Designing a nanobody against phosphoenolpyruvate–glycerone phosphotransferase

The target is phosphoenolpyruvate–glycerone phosphotransferase, or possibly one domain of it: MVGLLIVSHSRKAAEGIFELAVQMAGKDHRIVAVGGMEDGSIGTDAIRICQGIKEANDGDGVVILADLGSGILSSQVAIDLLEEDIEVVIADAPILEGAVGAAVQAAIGGTLKEVAEAAEEAKQLSKLM

The starting nanobody, numbered sequentially along its chain, is: QVQLVESGGGLVQAGGSLRLSCAASGFTSSIAEMAWFRRAPGKEREFVAAIYWGSGNTFYTDSVKGRFTISRDHAKNTVSLQMNSLRPEDTAVYYCAAATDDPGSGLYGVYWGQGTRVTVSA

The two are predicted to dock like this:
Amino acid sequence: MVGLLIVSHSRKAAEGIFELAVQMAGKDHRIVAVGGMEDGSIGTDAIRICQGIKEANDGDGVVILADLGSGILSSQVAIDLLEEDIEVVIADAPILEGAVGAAVQAAIGGTLKEVAEAAEEAKQLSKLM
Amino acid sequence: QVQLVESGGGLVQAGGSLRLSCAASGFTSSIAEMAWFRRAPGKEREFVAAIYWGSGNTFYTDSVKGRFTISRDHAKNTVSLQMNSLRPEDTAVYYCAAATDDPGSGLYGVYWGQGTRVTVSA
Repeated sequence: MVGLLIVSHSRKAAEGIFELAVQMAGKDHRIVAVGGMEDGSIGTDAIRICQGIKEANDGDGVVILADLGSGILSSQVAIDLLEEDIEVVIADAPILEGAVGAAVQAAIGGTLKEVAEAAEEAKQLSKLM
Repeated sequence: QVQLVESGGGLVQAGGSLRLSCAASGFTSSIAEMAWFRRAPGKEREFVAAIYWGSGNTFYTDSVKGRFTISRDHAKNTVSLQMNSLRPEDTAVYYCAAATDDPGSGLYGVYWGQGTRVTVSA
């Protein structure tokens, strides 16, 4: 199963998005939330992201969704620090809607590419039509 | 206009030192994080060092720990990389990256410099 890693500057935001993603994925999910710094302050932490990648991985790769620019850069740093041979993709997507779309696709057995694409489709989601 | 300009690259003998600098301009809000990456001939880009702008926390790839030091200068909006005990394997184009977390100003994402070449001769 493709893993999903939710990266946010805020622990509470990451956990809240995790709750919604798990609601859509069901009980057999590979979703991990990484939010904030080790000391609990607002920010991103490449070491914690690296640990989250390893936790989310089930052998089929991991898709990362991040909230802001330093979440992207810290995720890239974490991927490059990763010693294990894990395939990781950072989805260019809105973090909440992309996490929900990715979780659904992973739950139905999507490939790494398909899960990442499902996340990225959220960029075109209209809520007011 | 956002710009990242690297300087300080050049030719140096093994065991020597260089100091790279990256000047950030055009940012209307705080930078959240800056990093150095490098691309050696025939290889993919790899992470070298990062610094969180607020906390000053630093991260290094294993091959440079103890030899390279990343630092920041808030007044000049610059990040530097002090490279000591250089090896031929450190030969690469070094790229500066900066991340901003301010969608309100339109500065949202990761920005890259054009790179500065470092050549370490045996």

Every structure and effect described here comes from a computed prediction, and none has been measured.

Round 1 takes the starting nanobody as the template, meaning the best design so far, and makes the substitution Ala99Gly. This change within the binder's CDR3 is predicted to disfavor binding. Ala99 rests against target Ser70 and Leu73, whereas glycine, lacking the methyl group, only grazes them. Binder Thr100 gains a backbone hydrogen bond with target Ser70, but binder Asp101 loses its packing on that serine and its bonds to the backbone of target Gly69 and Ser70. The disturbance at Asp101 may cost more than the new bond repays. The template stays.

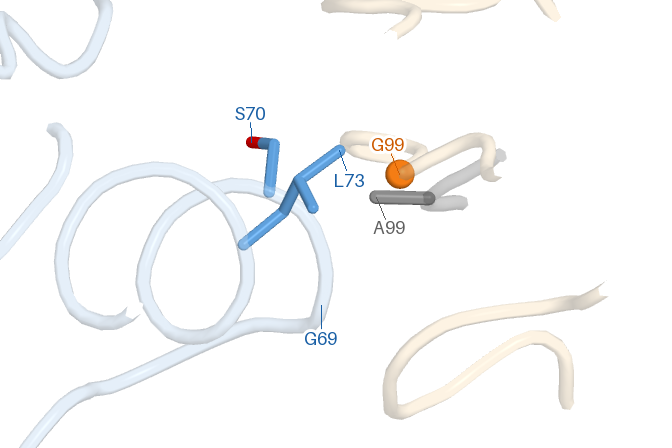
Ala99Gly beside target Gly69, Ser70 and Leu73, with the old side chain in gray, the new one in orange and the target's residues in blue. Only one of the repeated predictions is pictured each time, with dashes for its possible hydrogen bonds; the text goes by what most predictions agree on, which may be fewer bonds.

Round 2 combines Ala32Ser and Glu33Ile in CDR1 with Asp102Asn in CDR3. I'd call this set a predicted winner for binding the target. Binder residue 32 only brushes target Ser70 before and after, and residue 102 has no lasting contact in either form. The visible change is at 33. Glutamate lies against target Leu73 and hydrogen bonds to Ser74, while isoleucine gives up that bond and fits against both Ser70 and Leu73.

Around it, binder Ala97 now meets target Leu73, Phe59 meets target Val77, and Thr61 bonds to target Asp80. Binder Phe47 loses its backbone bond to Asp80 and its contact with target Leu81, and Tyr52 loses a bond to the backbone of target Thr44. Replacing a charge with a hydrocarbon beside a leucine is a plausible source of the gain, though no substitution is tested alone. All three enter the template.

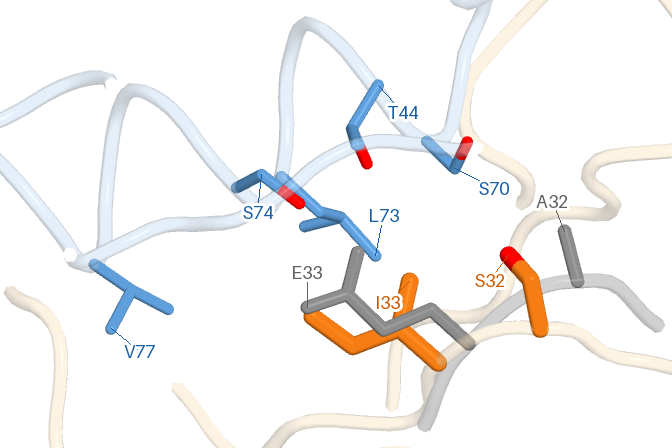
Glu33Ile and Ala32Ser with target Thr44, Ser70, Leu73, Ser74 and Val77.

Round 3 tries Asn57Ser in CDR2. Next to the template, this variant is predicted to bind about equally well. Neither asparagine nor serine keeps a contact with the target, so exchanging one small polar group for another probably leaves the interface alone. The template keeps Asn57.

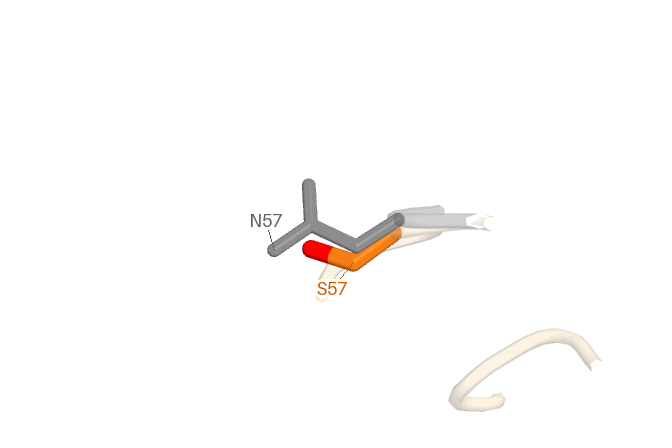
Asn57Ser, with no target residue near enough to be drawn.

Round 4 makes Ala50Leu and Tyr52Ser in CDR2, together with Asp101Tyr. These substitutions within the binding loops strongly disfavor predicted binding. In the template, Ala50 lightly touches target Val77, Tyr52 hydrogen bonds to target Ser74 and the Ala46 backbone, and Asp101 bonds to target His9 and Ser70. The variant cannot be placed reliably on the target, so its contacts are unknown. Disrupting both polar attachments could explain the result, but so could crowding by the leucine. None is kept.

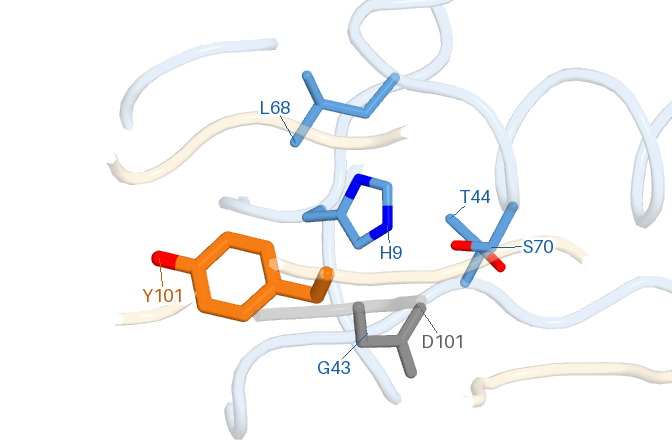
Asp101Tyr near target His9, Thr44, Leu68 and Ser70, with the variant laid onto the template's pose.

Round 5 brings together Ile33His, Phe59Tyr and Gly109Leu, one in each CDR. On the prediction, I'd call the combination a heavy loser. Ile33 sits against target Ser70 and Leu73, Phe59 covers target Ile47, Val77 and Leu81, and Gly109 just reaches target Gly69. No dependable arrangement of the complex emerges afterward. Histidine and tyrosine bring polar groups to largely nonpolar contacts, and leucine adds bulk where there was no side chain. Any of these might be responsible, and the template is unchanged.

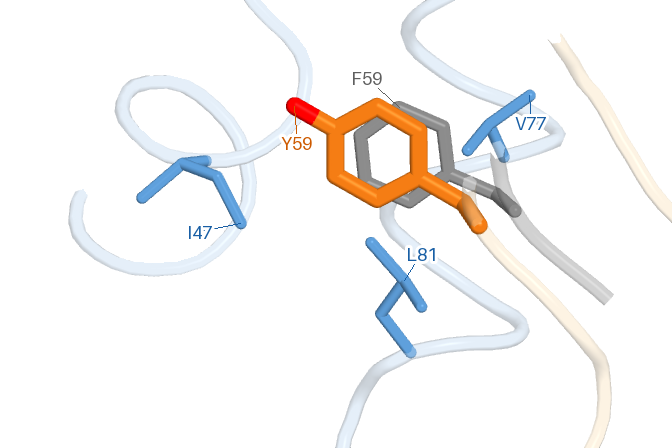
Phe59Tyr with target Ile47, Val77 and Leu81.

Round 6 tests Ile33Val, Asp101Tyr and Tyr108Arg. Compared with the template, the variant is expected to bind far worse. Valine shortens the side chain lying on target Ser70 and Leu73, tyrosine replaces the carboxylate bonded to target His9 and Ser70, and arginine puts a charge where a ring leans on target Leu68. The resulting pose is too uncertain to read. Asp101Tyr also appears in round 4, which makes it a suspect without isolating it. The set is dropped.

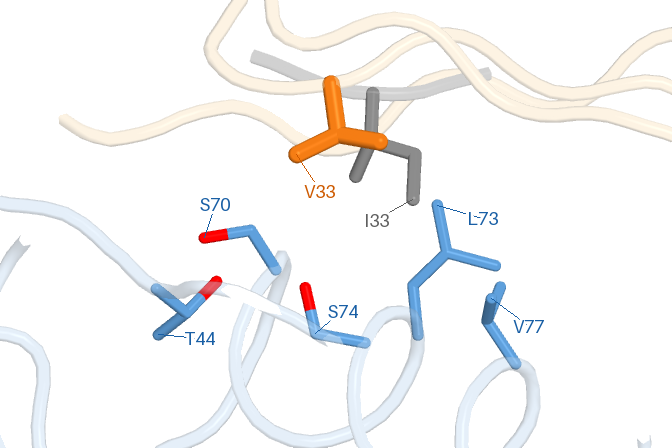
Ile33Val with target Thr44, Ser70, Leu73, Ser74 and Val77.

Round 7 introduces Ala99Tyr, Pro103Tyr and Gly109Asn. Together, these changes within CDR3 are predicted to weigh heavily against binding. The template's Ala99 is tucked against target Gly69, Ser70 and Leu73, while Pro103 has no consistent contact and Gly109 skims Gly69. A tyrosine ring may simply not fit in the space of a methyl group, and replacing proline and glycine may also reshape the loop. With no trustworthy pose we cannot separate these ideas. The template stands.

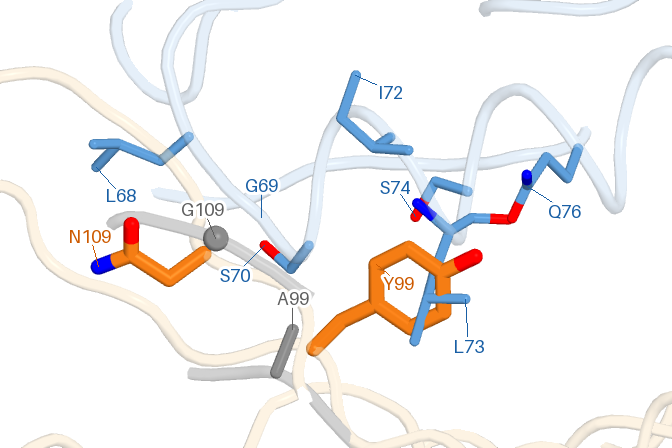
Ala99Tyr and Gly109Asn near target Gly69, Ser70, Ile72 and Leu73, with the variant laid onto the template's pose.

Round 8 makes the single substitution Phe59Lys. I'd call it a loser for predicted binding, by a wide margin. Phenylalanine spans target Ile47, Val77 and Leu81, and lysine retains only Ile47. Binder Thr61 loses its bond to target Asp80, while Phe47 regains its backbone bond to Asp80 and its contact with Leu81. Binder Asp62 also comes close to the like charge of target Glu83. A likely cost is holding lysine's charged tip, which needs water or a polar partner, beside a hydrophobic patch. Phe59 stays in the template.

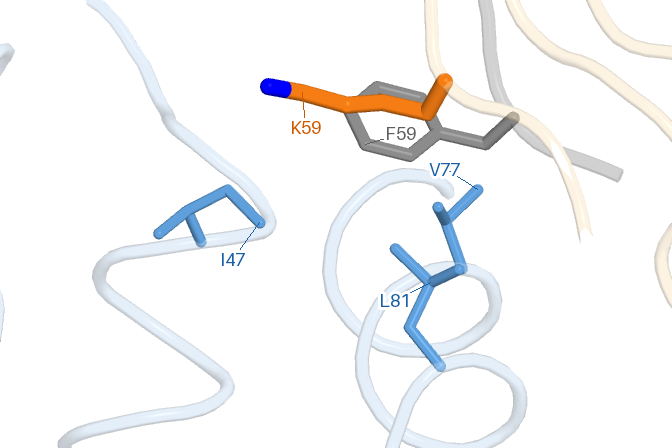
Phe59Lys with target Ile47, Val77 and Leu81.

Round 9 turns to Asp101Arg. Next to the template, the variant is modelled as binding far worse. Aspartate offers a short, negatively charged acceptor to target His9 and Ser70, whereas arginine is long, positive and a hydrogen bond donor. The variant finds no convincing position on the target. Because this substitution comes alone, the loss belongs to position 101, although size and charge could both contribute. It is not kept.

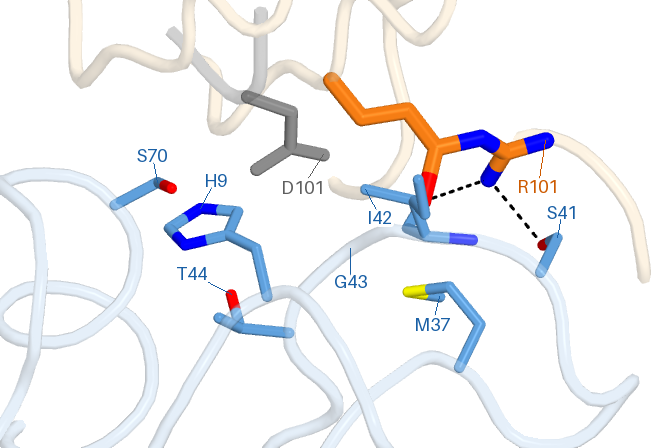
Asp101Arg with target His9, Met37, Ile42, Thr44 and Ser70.

Round 10 tries Tyr52Arg. This substitution within CDR2 is predicted to disfavor binding severely. Tyrosine lies against target Ala46 and hydrogen bonds to its backbone and to target Ser74. With arginine, the binder's placement becomes unreliable. Arginine can form hydrogen bonds too, but a flexible charged chain probably cannot stand in for a neutral hydroxyl held on a rigid ring. The template retains Tyr52.

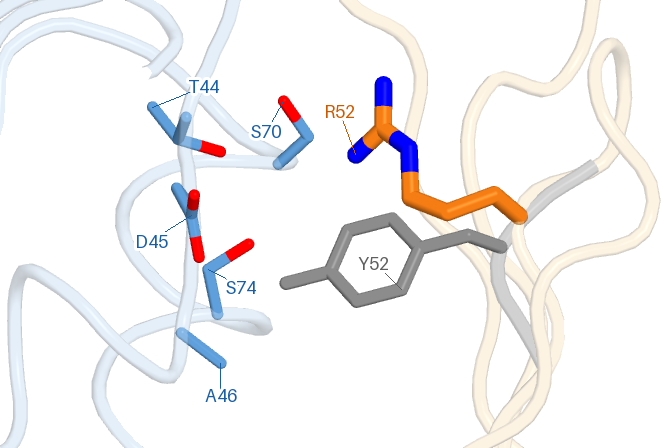
Tyr52Arg with target Thr44, Asp45, Ala46, Ser70 and Ser74.

Round 11 combines Ser32Ile, Ala97Leu and Asp101Ser. I'd call this trio a serious loser in computed binding. Beforehand, Ser32 is at the edge of target Ser70, Ala97 contacts target Leu73, and Asp101 bonds to target His9 and Ser70. Afterward there is no pose firm enough to supply contacts. Serine at 101 lacks aspartate's reach and charge, and the enlarged side chains at 32 and 97 may crowd their surroundings. The blame cannot be divided, and all three are discarded.

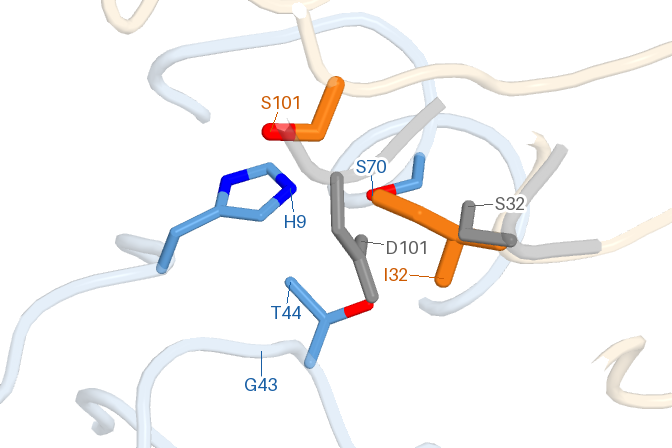
Asp101Ser and Ser32Ile near target His9, Gly43, Thr44 and Ser70, with the variant laid onto the template's pose.

Round 12 makes Ile33Val, Pro103Glu and Tyr108Leu. Against the template, the variant's predicted binding is much poorer. It trims the side chains that meet target Ser70 and Leu73, at 33, and target Leu68, at 108. It also removes a proline that has no regular target contact but may stiffen CDR3. Again the complex is too uncertain to interpret. Ile33Val is shared with round 6, but so is the loss of Tyr108, so neither can be singled out. The template carries on unchanged.

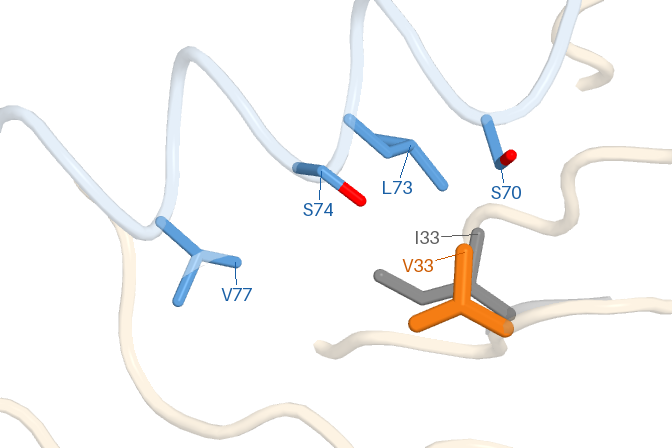
Ile33Val with target Ser70, Leu73, Ser74 and Val77.

Round 13 tests Phe59Leu. This substitution within CDR2 is predicted to favor binding. Leucine keeps the contact with target Ile47 and lets go of Val77 and Leu81. Binder Phe47 picks up Leu81 and a backbone bond to target Asp80, and binder Asp62 approaches target Glu83. Binder Thr61 loses its bond to Asp80, Phe37 its contact with target Gln76, and Val110 its contact with target Gly69.

Notice how closely this resembles the rearrangement with lysine in round 8, which has the opposite outcome. The contacts alone do not explain the difference. A reasonable inference is that the site prefers a nonpolar side chain, and that a smaller one leaves room for binder Phe47 to settle. Leu59 joins the template.

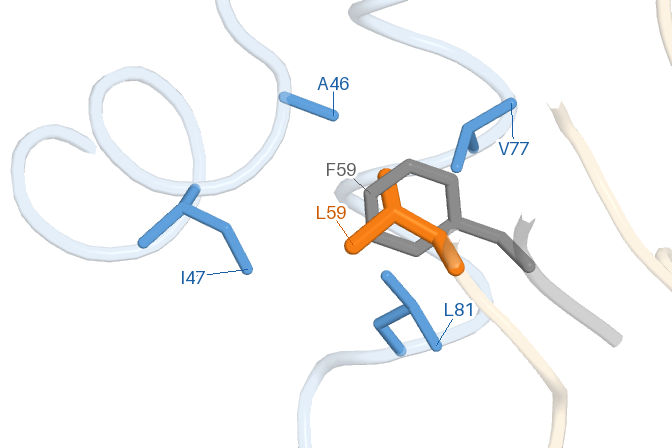
Phe59Leu with target Ala46, Ile47, Val77 and Leu81.

Round 14 makes Tyr52Leu. I'd call it a major loser for predicted binding. Tyrosine's hydrogen bonds to target Ser74 and the Ala46 backbone disappear, and leucine touches target Met37 instead. Taken with the arginine result, this suggests that the position needs a well-placed polar group, which neither hydrophobic bulk nor a flexible donor supplies. Tyr52 remains.

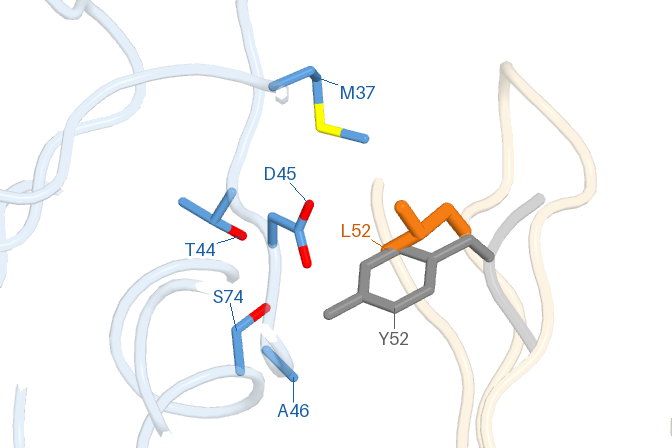
Tyr52Leu with target Met37, Thr44, Asp45, Ala46 and Ser74.

Round 15 combines Ala99Gly, Ser105Tyr and Leu107Asn in CDR3. Next to the template, this variant is expected to bind about as well. Binder positions 105 and 107 have no persistent contact before or after, and glycine at 99 loosens the packing on target Gly69, Ser70 and Leu73. The backbone of binder Thr100 gains hydrogen bonds to Ser70, and that of Tyr108 bonds to the Gly69 backbone. Meanwhile, binder Asp101 loses its bonds to target His9 and Ser70. Gains and losses appear to cancel, and the template is not replaced.

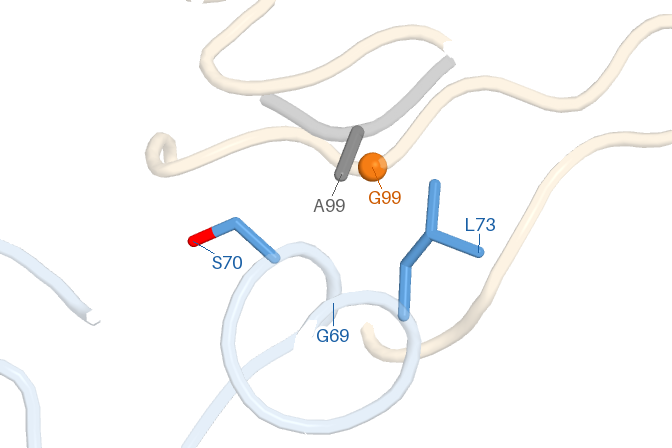
Ala99Gly with target Gly69, Ser70 and Leu73.

Round 16 tries Asp101Thr. This change within CDR3 sharply disfavors modelled binding. In the current template, aspartate hydrogen bonds to target His9 and to both the side chain and backbone of Ser70. Threonine still touches His9 but makes none of these bonds. Being small and polar is apparently not enough, perhaps because a hydroxyl cannot accept hydrogen bonds over the span of a carboxylate. The substitution is dropped.

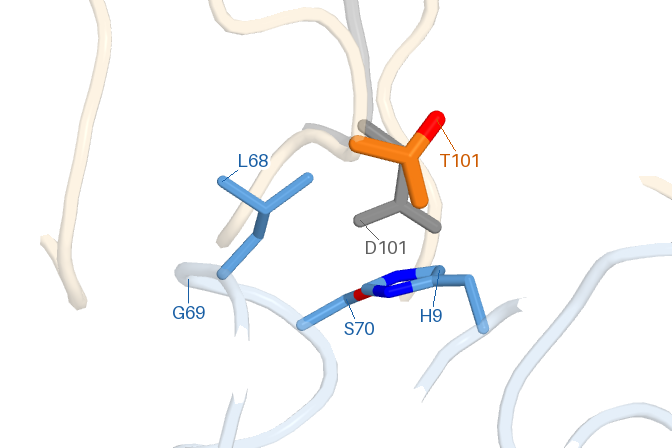
Asp101Thr with target His9, Leu68, Gly69 and Ser70.

Round 17 tries Asp101Leu. Going by the prediction, I'd call it a loser by a long way. Leucine also stays against target His9 while giving up the bonds to His9 and Ser70. The comparison is useful because leucine branches much as aspartate does but has no polar atoms in its side chain. The carboxylate's chemistry therefore seems to matter more than its outline. The template keeps Asp101.

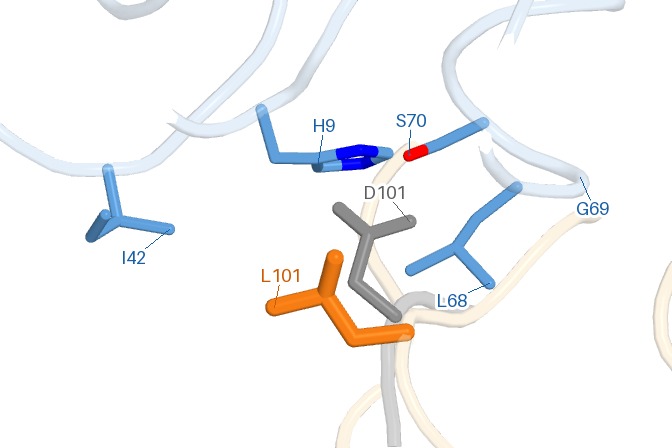
Asp101Leu with target His9, Ile42, Leu68, Gly69 and Ser70.

Round 18 makes Ala99Gly on its own. Next to the template, the variant is predicted to bind better. Removing the methyl again leaves only light contact with target Gly69, Ser70 and Leu73. Now the backbones of binder Thr100 and Tyr108 both hydrogen bond to the Gly69 backbone, and binder Val110 closes onto that glycine, although Tyr108 leaves target Leu68. Unlike in rounds 1 and 15, Asp101 loses no bonds. Glycine may let the loop lie closer to the target, paying off only when the surrounding sequence also keeps Asp101 engaged. Gly99 is carried forward.

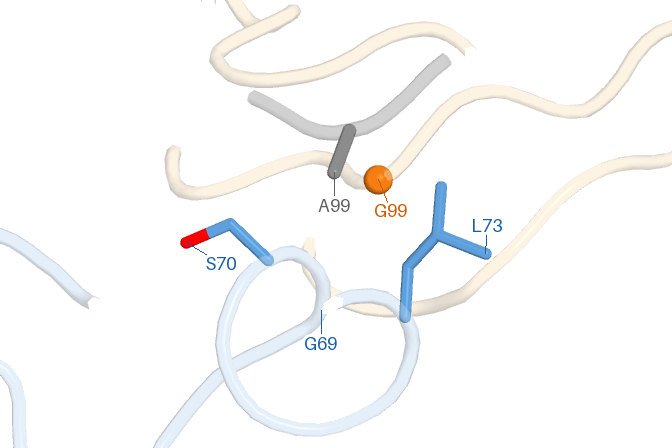
Ala99Gly with target Gly69, Ser70 and Leu73.

The best design overall thus carries Ala32Ser, Glu33Ile, Phe59Leu, Ala99Gly and Asp102Asn. Its interface is modelled with confidence, and it is predicted to bind far better than the starting nanobody.

Its sequence is: QVQLVESGGGLVQAGGSLRLSCAASGFTSSISIMAWFRRAPGKEREFVAAIYWGSGNTLYTDSVKGRFTISRDHAKNTVSLQMNSLRPEDTAVYYCAAGTDNPGSGLYGVYWGQGTRVTVSA

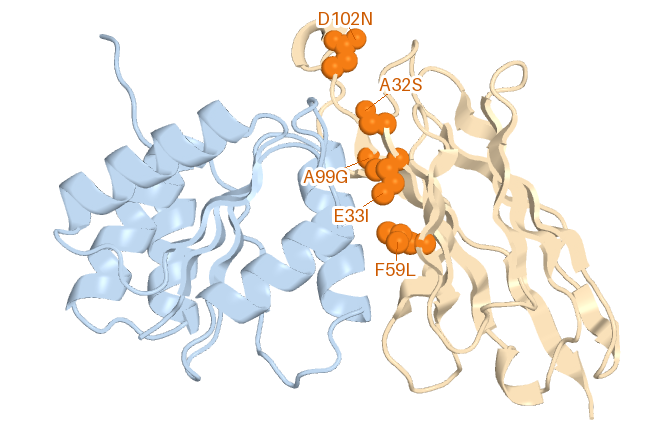
The whole final complex, with the target in pale blue, the binder in pale orange and the side chains that differ from the start as orange spheres.

For this target, the predictions favor precise polar anchors beside a band of nonpolar packing. Binder position 101 calls for aspartate, which bonds to target His9 and Ser70 and to the backbone of Gly69 and Ser70. Position 52 calls for tyrosine, which bridges target Ser74 and the Ala46 backbone. Every single replacement tried at either position brings a large predicted loss.

The packing centers on target Leu73, which is surrounded by binder Ile33, Phe37, Ala97 and Val110. It continues through framework Phe47, on target Val77, Asp80 and Leu81, to binder Leu59 on target Ile47. Medium-sized aliphatic side chains are favored at 59 and probably at 33, where the evidence comes only from combined substitutions. At 99, glycine is favored when CDR3 can bond to the target backbone with Asp101 still in place, so a substitution that fails on one template can deserve a retest on another.

The predictions argue against replacing either anchor and against putting lysine's charge at 59. Less directly, they caution against bulky residues at the small binder positions 50, 97, 99 and 109, and against replacing Ile33, Pro103 or Tyr108, all of which fare poorly but are tested only in combination.